The binder covers a stretch of strands and loops on a lipocalin-like domain-containing protein from Chryseobacterium, along with neighbouring helices. This surface mixes aromatic and aliphatic side chains with hydroxyls and exposed backbone. Nothing here comes from a binding measurement: all structures and outcomes are predicted.

Target sequence: MKKLLFTVFTVLSFIGCSNHDDENTQTTSNPVTTQYFHPPTWIQGKWQKDGTSLYKFTNDDFYTIAGSIETSYKSILQQGASLGATSSVPETISETVYEFTIKSGSTNAEYKFKKINSTKIEWVNYPYASTVGAFYLTKQ

Starting binder, a three-helix minibinder of 65 residues: MSKEVKKYAKEFEEMLKKGMPPNQAFAVLQWRMASNGASEEDVDEFAREYYKQARRKQLERILKQ

Backbone model:
Amino acid sequence: MKKLLFTVFTVLSFIGCSNHDDENTQTTSNPVTTQYFHPPTWIQGKWQKDGTSLYKFTNDDFYTIAGSIETSYKSILQQGASLGATSSVPETISETVYEFTIKSGSTNAEYKFKKINSTKIEWVNYPYASTVGAFYLTKQ
Amino acid sequence: MSKEVKKYAKEFEEMLKKGMPPNQAFAVLQWRMASNGASEEDVDEFAREYYKQARRKQLERILKQ
Repeated sequence: MKKLLFTVFTVLSFIGCSNHDDENTQTTSNPVTTQYFHPPTWIQGKWQKDGTSLYKFTNDDFYTIAGSIETSYKSILQQGASLGATSSVPETISETVYEFTIKSGSTNAEYKFKKINSTKIEWVNYPYASTVGAFYLTKQ
Repeated sequence: MSKEVKKYAKEFEEMLKKGMPPNQAFAVLQWRMASNGASEEDVDEFAREYYKQARRKQLERILKQ
């Protein structure tokens, strides 16, 4: 990104103190800390197929697992936001379905999972489900 | 890089060309690789080389968009 040699102006002085004896200068809202993921309790944990770990969920994060490497999407999206990128993760959450789409720029990564039982889920949109059948994961 | 890892790397790139999200493509391929008897060392080698590349490309797209 060598074309980004523009100066980042940090505006640190947007807080003008009103020195009048008014006490009504309260700002009604602080910036809301963005939490992208809200995984339901039933999907929290580490999920594997045939001894291969694939996905992990926590109460506020989604990980993809690649061998011994776990990649936090919370961290990726927060890093992007700190550099001015806009991202969102619309979610559908129920007792049996967790669906979300990671939207970042022009890319969308859709994930859909369905609860089968307390230790088994289906990766519903496994790319080859329509040709080779359902893809199940078991809890580690 | 082993011949086995190079085969999966080629398939990985084709999945990306078809628009599959990188982390989904890798999840499928690492599971297939292990299922076909690849050693843990080969799976980790594939993960380090291609997952890191895919993550880097994803960050670049985020930062450029």

Each step mutates the best design so far and is compared with it. Mutated positions always belong to the binder.

## Step 1: positions 44 and 62

In helix 3, D44 hydrogen-bonds to the backbone of the target's S68, and I62 rests on its S104. Are D to L at position 44 and I to H at position 62 bad news for predicted binding?

Yes, very bad news, and the starting design stays. The variant cannot be placed reliably on the target. Leucine cannot make aspartate's hydrogen bond, which may matter, but either mutation could be responsible.

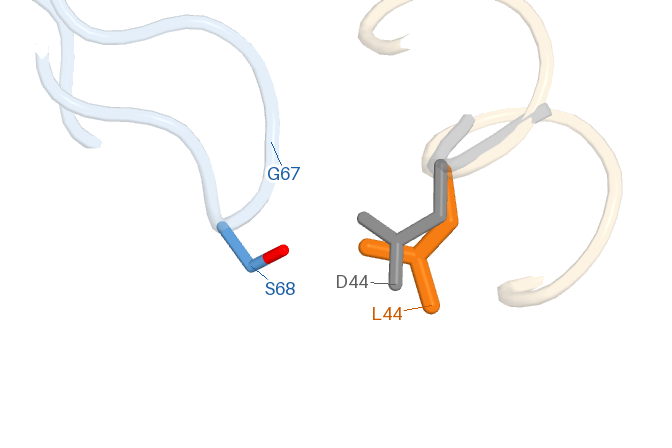
D to L at position 44 near the target's G67 and S68, overlaid on the earlier pose, with the old side chain gray, the new one orange and target residues blue. In every panel, a dashed line is a polar contact in that particular model; only those that persist from model to model count as bonds in the text.

## Step 2: positions 47 and 65

A47, in helix 3, sits against the target's A66, while the terminal Q65 has no steady partner. Are A to G at position 47 and Q to N at position 65 a predicted upgrade?

No, a large downgrade. G47 only grazes A66, and N65 brushes the target's G105. The binder shifts, and its Q30 loses a hydrogen bond to the target's S53 backbone. Glycine may both remove a useful methyl group and loosen the helix.

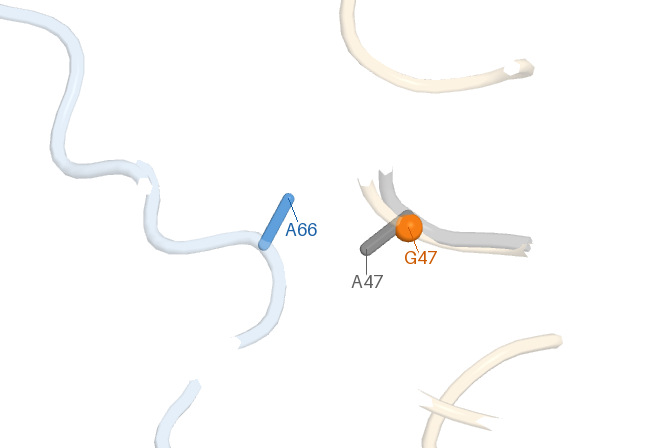
A to G at position 47 beside the target's A66, with the old binder overlaid on the new pose.

## Step 3: positions 28 and 59

V28, in helix 2, nestles among the target's W123, Y126, P127 and Y128, and L59, in helix 3, meets its I76. Do V to L at position 28 and L to I at position 59 compromise predicted binding?

Yes, they compromise it. Both keep their partners, L28 adds the target's F135, and the binder's Q65 bonds to the target's G105 backbone. However, the binder's A27, Q30 and A47 each lose a packing contact, so the longer leucine may be propping the surfaces apart.

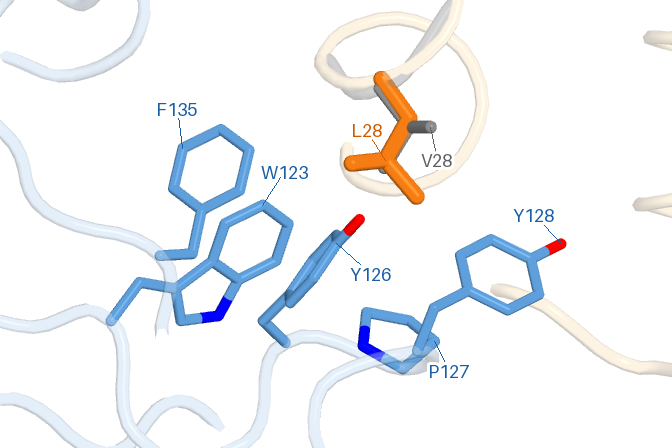
V to L at position 28 among the target's W123, Y126, P127, Y128 and F135.

## Step 4: positions 20, 27 and 58

The loop residue M20 lies on the target's P127 and Y128, A27 meets its W123, and Q58 skims its Y73 and I76. What is the predicted outcome of M to F at position 20, A to W at position 27 and Q to M at position 58?

A large reduction, with no dependable binding pose. Tryptophan may be too bulky for alanine's place on helix 2, though the three mutations cannot be separated.

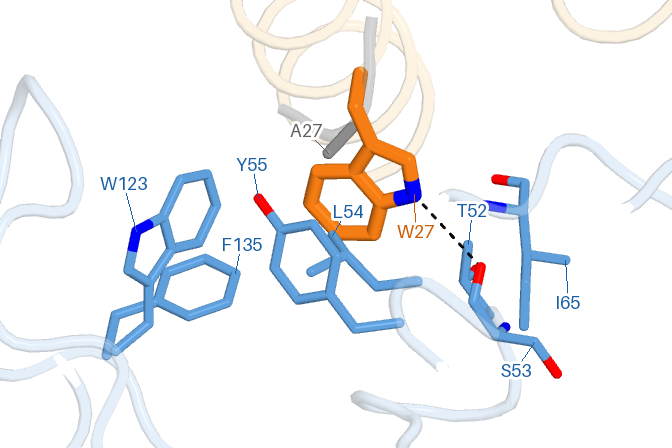
A to W at position 27 with the target's L54, Y55, W123 and F135.

## Step 5: positions 15, 60 and 63

M15, in helix 1, touches the target's Y128. In helix 3, L63 touches its L83 and E60 has no lasting contact. How would M to F at position 15, E to Q at position 60 and L to F at position 63 change the modelled interaction?

They would weaken it greatly, leaving the binder's placement uncertain. Rigid rings may fit poorly where flexible chains lay, but no contacts are available to confirm this.

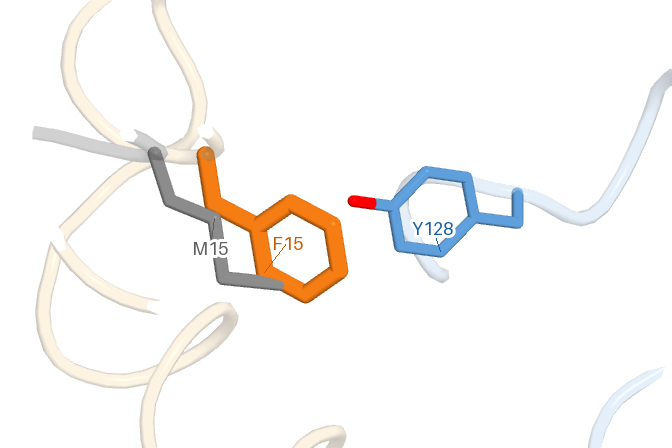
M to F at position 15 beside the target's Y128, overlaid on the earlier pose.

## Step 6: positions 47, 63 and 65

The binder's A47 and L63 meet the target's A66 and L83 respectively, while Q65 is largely free. Are A to M at position 47, L to P at position 63 and Q to V at position 65 bad news for predicted binding?

Yes, very much so, and no trustworthy pose emerges. Methionine may crowd the close approach to A66, and proline probably disrupts the end of helix 3.

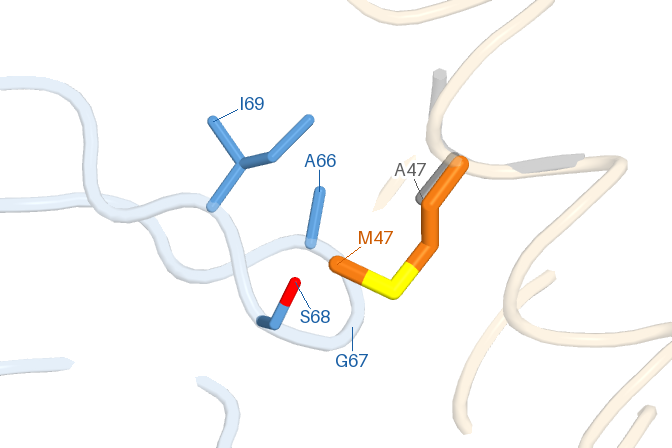
A to M at position 47 near the target's A66 to I69, overlaid on the earlier pose.

## Step 7: positions 24, 55 and 62

Q24, in helix 2, hydrogen-bonds to the target's E110 backbone and lies against its Y111 and W123. R55, in helix 3, grazes the target's T71 and I76, and I62 meets its S104. Are Q to K at position 24, R to L at position 55 and I to M at position 62 a predicted upgrade?

No, a large downgrade. K24 keeps glutamine's partners, L55 settles on T71, and M62 adds I76. The binder's V28 loses W123 and its W31 loses the target's T52. These contacts explain little of so large a drop, though lysine's charge may be poorly accommodated against the aromatic rings.

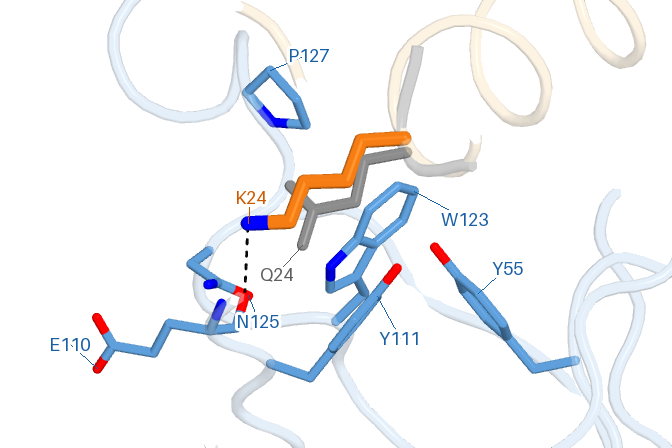
Q to K at position 24 by the target's E110, Y111 and W123.

## Step 8: positions 15, 24 and 55

M15 leans on the target's Y128, Q24 engages its E110, Y111 and W123, and R55 skims its T71 and I76. Do M to L at position 15, Q to K at position 24 and R to L at position 55 compromise predicted binding?

Yes, severely, and the binder finds no reliable position. K24 and L55 both recur from step 7, so suspicion falls on them without separating the two.

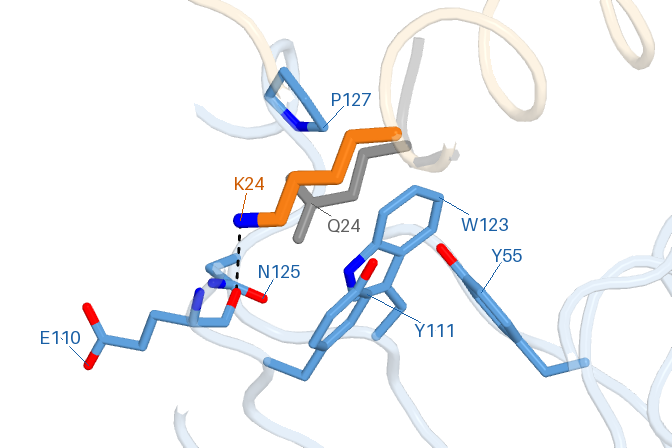
Q to K at position 24 with the target's Y55, E110, Y111 and W123.

## Step 9: positions 44, 59 and 63

Along helix 3, D44 bonds to the target's S68 backbone, L59 meets its I76 and L63 its L83. What is the predicted outcome of D to F at position 44, L to I at position 59 and L to N at position 63?

A large reduction, with the pose unresolved. As in step 1, position 44 loses its hydrogen-bonding side chain. Polar asparagine is also a likely mismatch for L83.

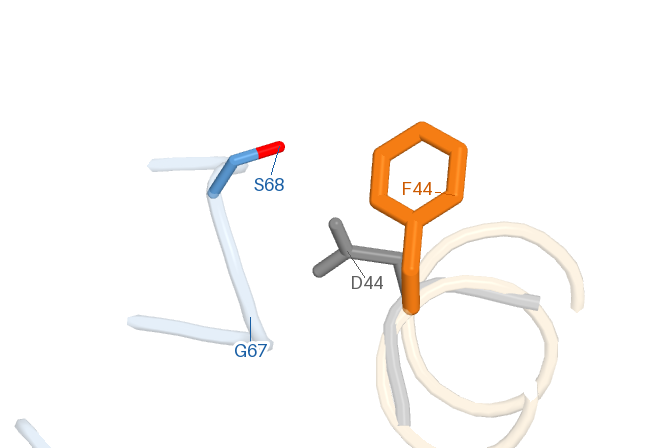
D to F at position 44 near the target's G67 and S68, overlaid on the earlier pose.

## Step 10: positions 24, 32 and 47

Q24 holds the target's E110 backbone, Y111 and W123, R32 in helix 2 brushes its Y128, and A47 meets its A66. How would Q to Y at position 24, R to A at position 32 and A to T at position 47 change the modelled interaction?

They would weaken it sharply, leaving no credible pose. Tyrosine may not fit glutamine's slot, and branched threonine may crowd A66. The starting design is still the best design so far.

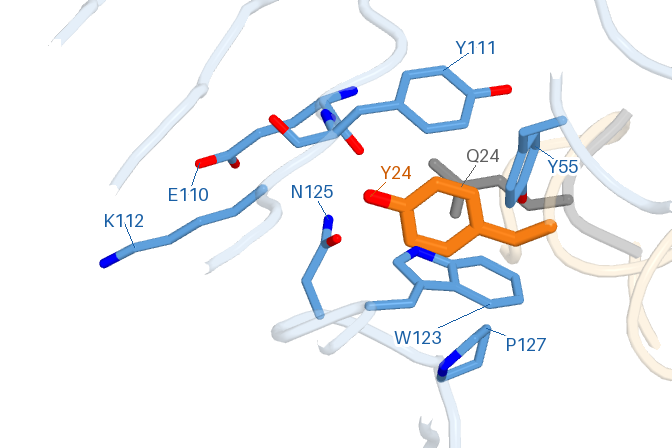
Q to Y at position 24 by the target's E110, Y111 and W123, overlaid on the earlier pose.

## Step 11: positions 22 and 31

In helix 2, P22 has no steady partner, while W31 lies against the target's K49, T52 and F135 and hydrogen-bonds to its D50. Are P to V at position 22 and W to Y at position 31 bad news for predicted binding?

No, very good news, and both are carried forward. Y31 keeps K49, F135 and the hydrogen bond, and now rests on D50 instead of T52. V22 remains without a partner. The binder's N23 and R55 gain hydrogen bonds to the target's T64 and T71 respectively, and its K52 reaches the target's I69, although V28 and Q30 each lose a contact. The smaller ring may let the binder seat better, or replacing proline may adjust the start of the helix.

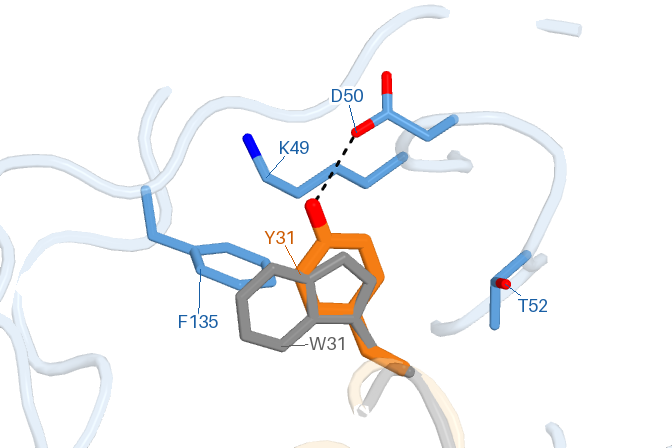
W to Y at position 31 among the target's K49, D50, T52 and F135, with the old binder overlaid on the new pose.

## Step 12: positions 13, 50 and 60

E13 in helix 1 and Y50 and E60 in helix 3 make no lasting target contact. Are E to M at position 13, Y to K at position 50 and E to I at position 60 a predicted upgrade?

No, a downgrade. The new residues find no partners either, but the binder moves. Its Y51 loses the target's T64 and A66, and its K52 loses I69. The effect is probably indirect, perhaps through the packing of the binder's own helices.

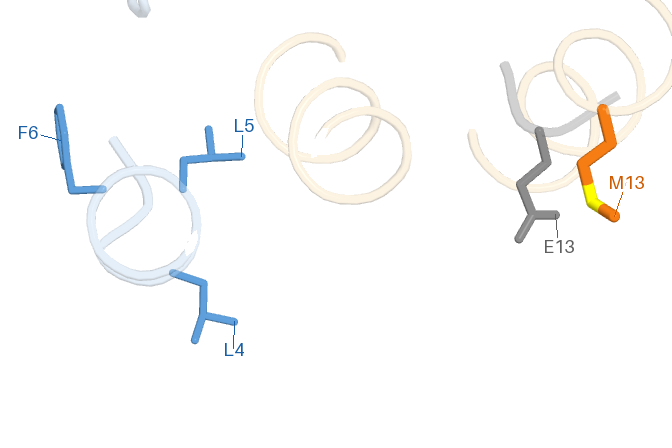
E to M at position 13 with the target's L4, L5 and F6.

## Step 13: positions 51, 53 and 57

In helix 3, Y51 hydrogen-bonds to the target's T64 and T71 and covers its A66, while Q53 and K57 have no steady partners. Do Y to F at position 51, Q to K at position 53 and K to E at position 57 compromise predicted binding?

Yes, they compromise it. F51 merely grazes T71, the other two stay unengaged, and the binder's N23, K52 and R55 also lose contacts. The likeliest cause is the missing hydroxyl, which bonded to both threonines.

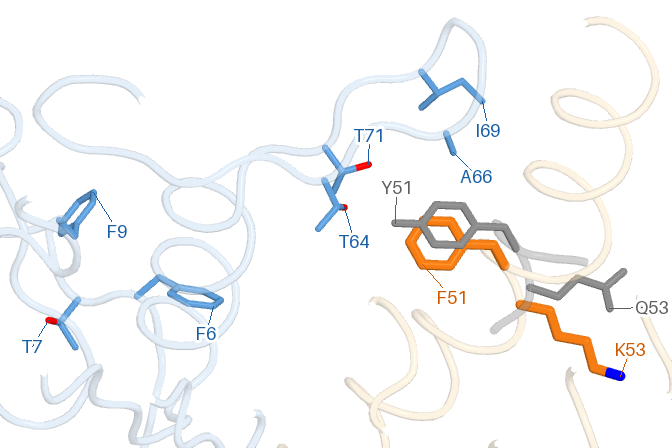
Y to F at position 51 and Q to K at position 53, with the target's F9, T64, A66, I69 and T71.

## Step 14: positions 55, 56 and 62

R55 now lies against the target's T71 and hydrogen-bonds to it, R56 has no steady partner, and I62 meets the target's S104. What is the predicted outcome of R to L at position 55, R to A at position 56 and I to M at position 62?

An improvement, and all three are kept. L55 only skims T71 and the target's Y73, A56 stays free, and M62 retains S104, so the contacts do not explain the gain. Since L55 and M62 also appear in step 7, K24 becomes the likelier culprit in steps 7 and 8, although the surrounding design differs.

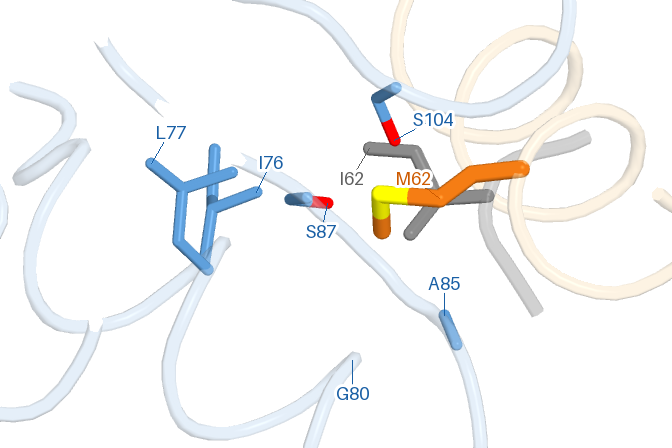
I to M at position 62 near the target's I76, A85 and S104.

## Step 15: positions 23, 52 and 65

N23, in helix 2, hydrogen-bonds to the target's T64 and Y73, K52 lies along its I69, and Q65 is largely free. How would N to G at position 23, K to L at position 52 and Q to N at position 65 change the modelled interaction?

They likely wouldn't change it, and they are not kept. G23 lightly touches the target's Y55, T64 and Y111, L52 retains I69, and N65 brushes its G105. Fresh packing by the binder's V28, L55 and L63 may offset the lost hydrogen bonds.

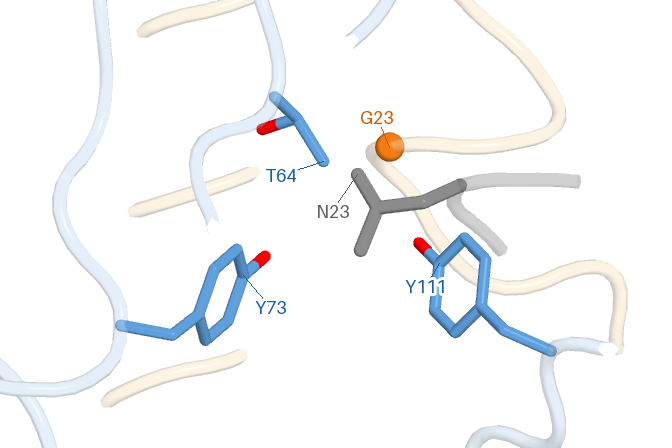
N to G at position 23 by the target's T64, Y73 and Y111.

## Step 16: positions 23, 46 and 59

N23 still bonds to the target's T64 and Y73. In helix 3, F46 has no steady partner and L59 meets the target's I76. Are N to G at position 23, F to L at position 46 and L to F at position 59 bad news for predicted binding?

No, good news, and all three are carried forward. F59 spreads across the target's V8, I76, Q79, G80 and L83, while G23 makes only light contacts and L46 no steady ones. The binder's L55 settles on the target's T71 and M62 reaches its A85, though M15 and Q58 each lose a contact. The ring probably contributes most, by filling a largely nonpolar patch between target helices.

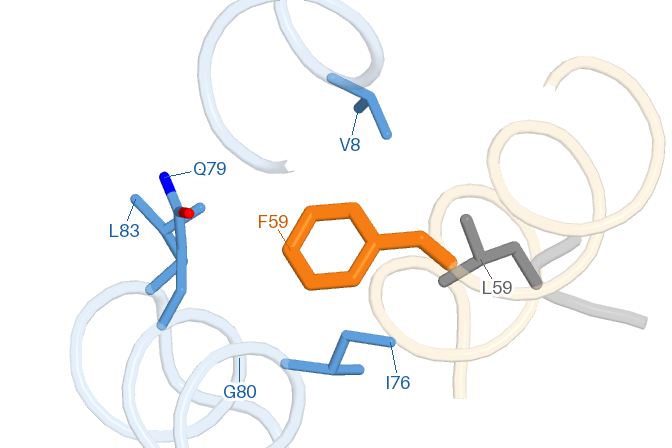
L to F at position 59 among the target's V8, I76, Q79, G80 and L83.

## Step 17: positions 51, 59 and 62

Y51 bonds to the target's T64 and T71 and covers its A66, F59 fills the helical patch, and M62 meets the target's A85 and S104. Are Y to F at position 51, F to L at position 59 and M to I at position 62 a predicted upgrade?

No, a downgrade. F51 keeps A66 but neither hydrogen bond, L59 only skims the target's V8, Q79 and G80, and I62 loses A85. Each loss could contribute, and a new bond from the binder's Q58 to the target's T107 does not make up for them.

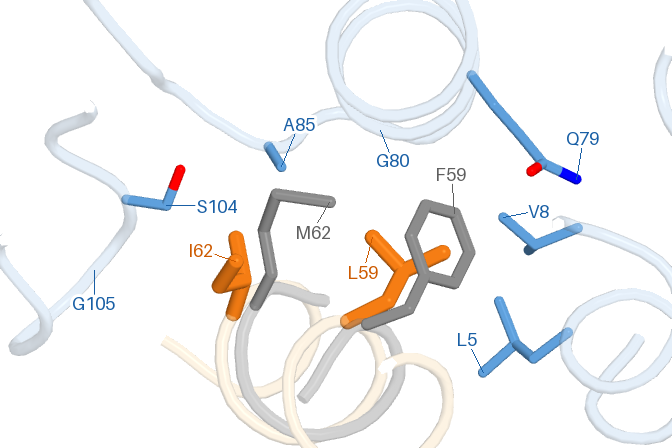
F to L at position 59 and M to I at position 62, with the target's V8, Q79, G80, A85 and S104.

## What the target wants

The best design overall comes from step 16 and is predicted, with a confident interface, to bind far better than the start. It carries V22, G23, Y31, L46, L55, A56, F59 and M62.

Final binder: MSKEVKKYAKEFEEMLKKGMPVGQAFAVLQYRMASNGASEEDVDELAREYYKQALAKQFERMLKQ

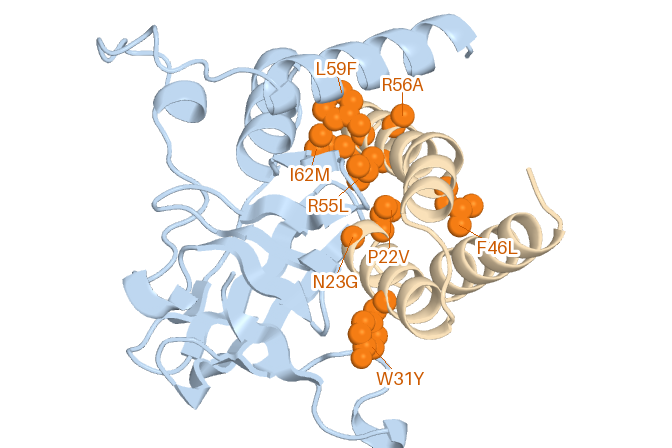
The final complex, with the target pale blue, the binder pale orange and side chains that differ from the start as orange spheres.

Every step combines mutations, so single-position preferences are inferences. On helix 2, the predictions favor Q24 bonding to the target's E110 backbone, compact A27 against its W123, and V28 on its Y126 to Y128 loop. They keep the binder's F26 on the target's A66 and Q30 bonding to its I65 and G67 backbone. Tyrosine at position 31, paired with V22, offers the target's F135 a ring and its D50 a hydroxyl.

On helix 3, they favor D44 bonding to the target's S68, alanine at position 47 against its A66, and the Y51 hydroxyl between its T64 and T71. Farther along they favor nonpolar side chains: F59 in the target's helical patch, M62 by its A85 and S104, and L63 on its L83.

The predictions argue against lysine or tyrosine at position 24, extra bulk at 27 or 28, nonpolar residues at 44, shrinking or enlarging 47, and removing the hydroxyl at 51. They also counsel care with residues that do not touch the target, since changing those can move the whole binder.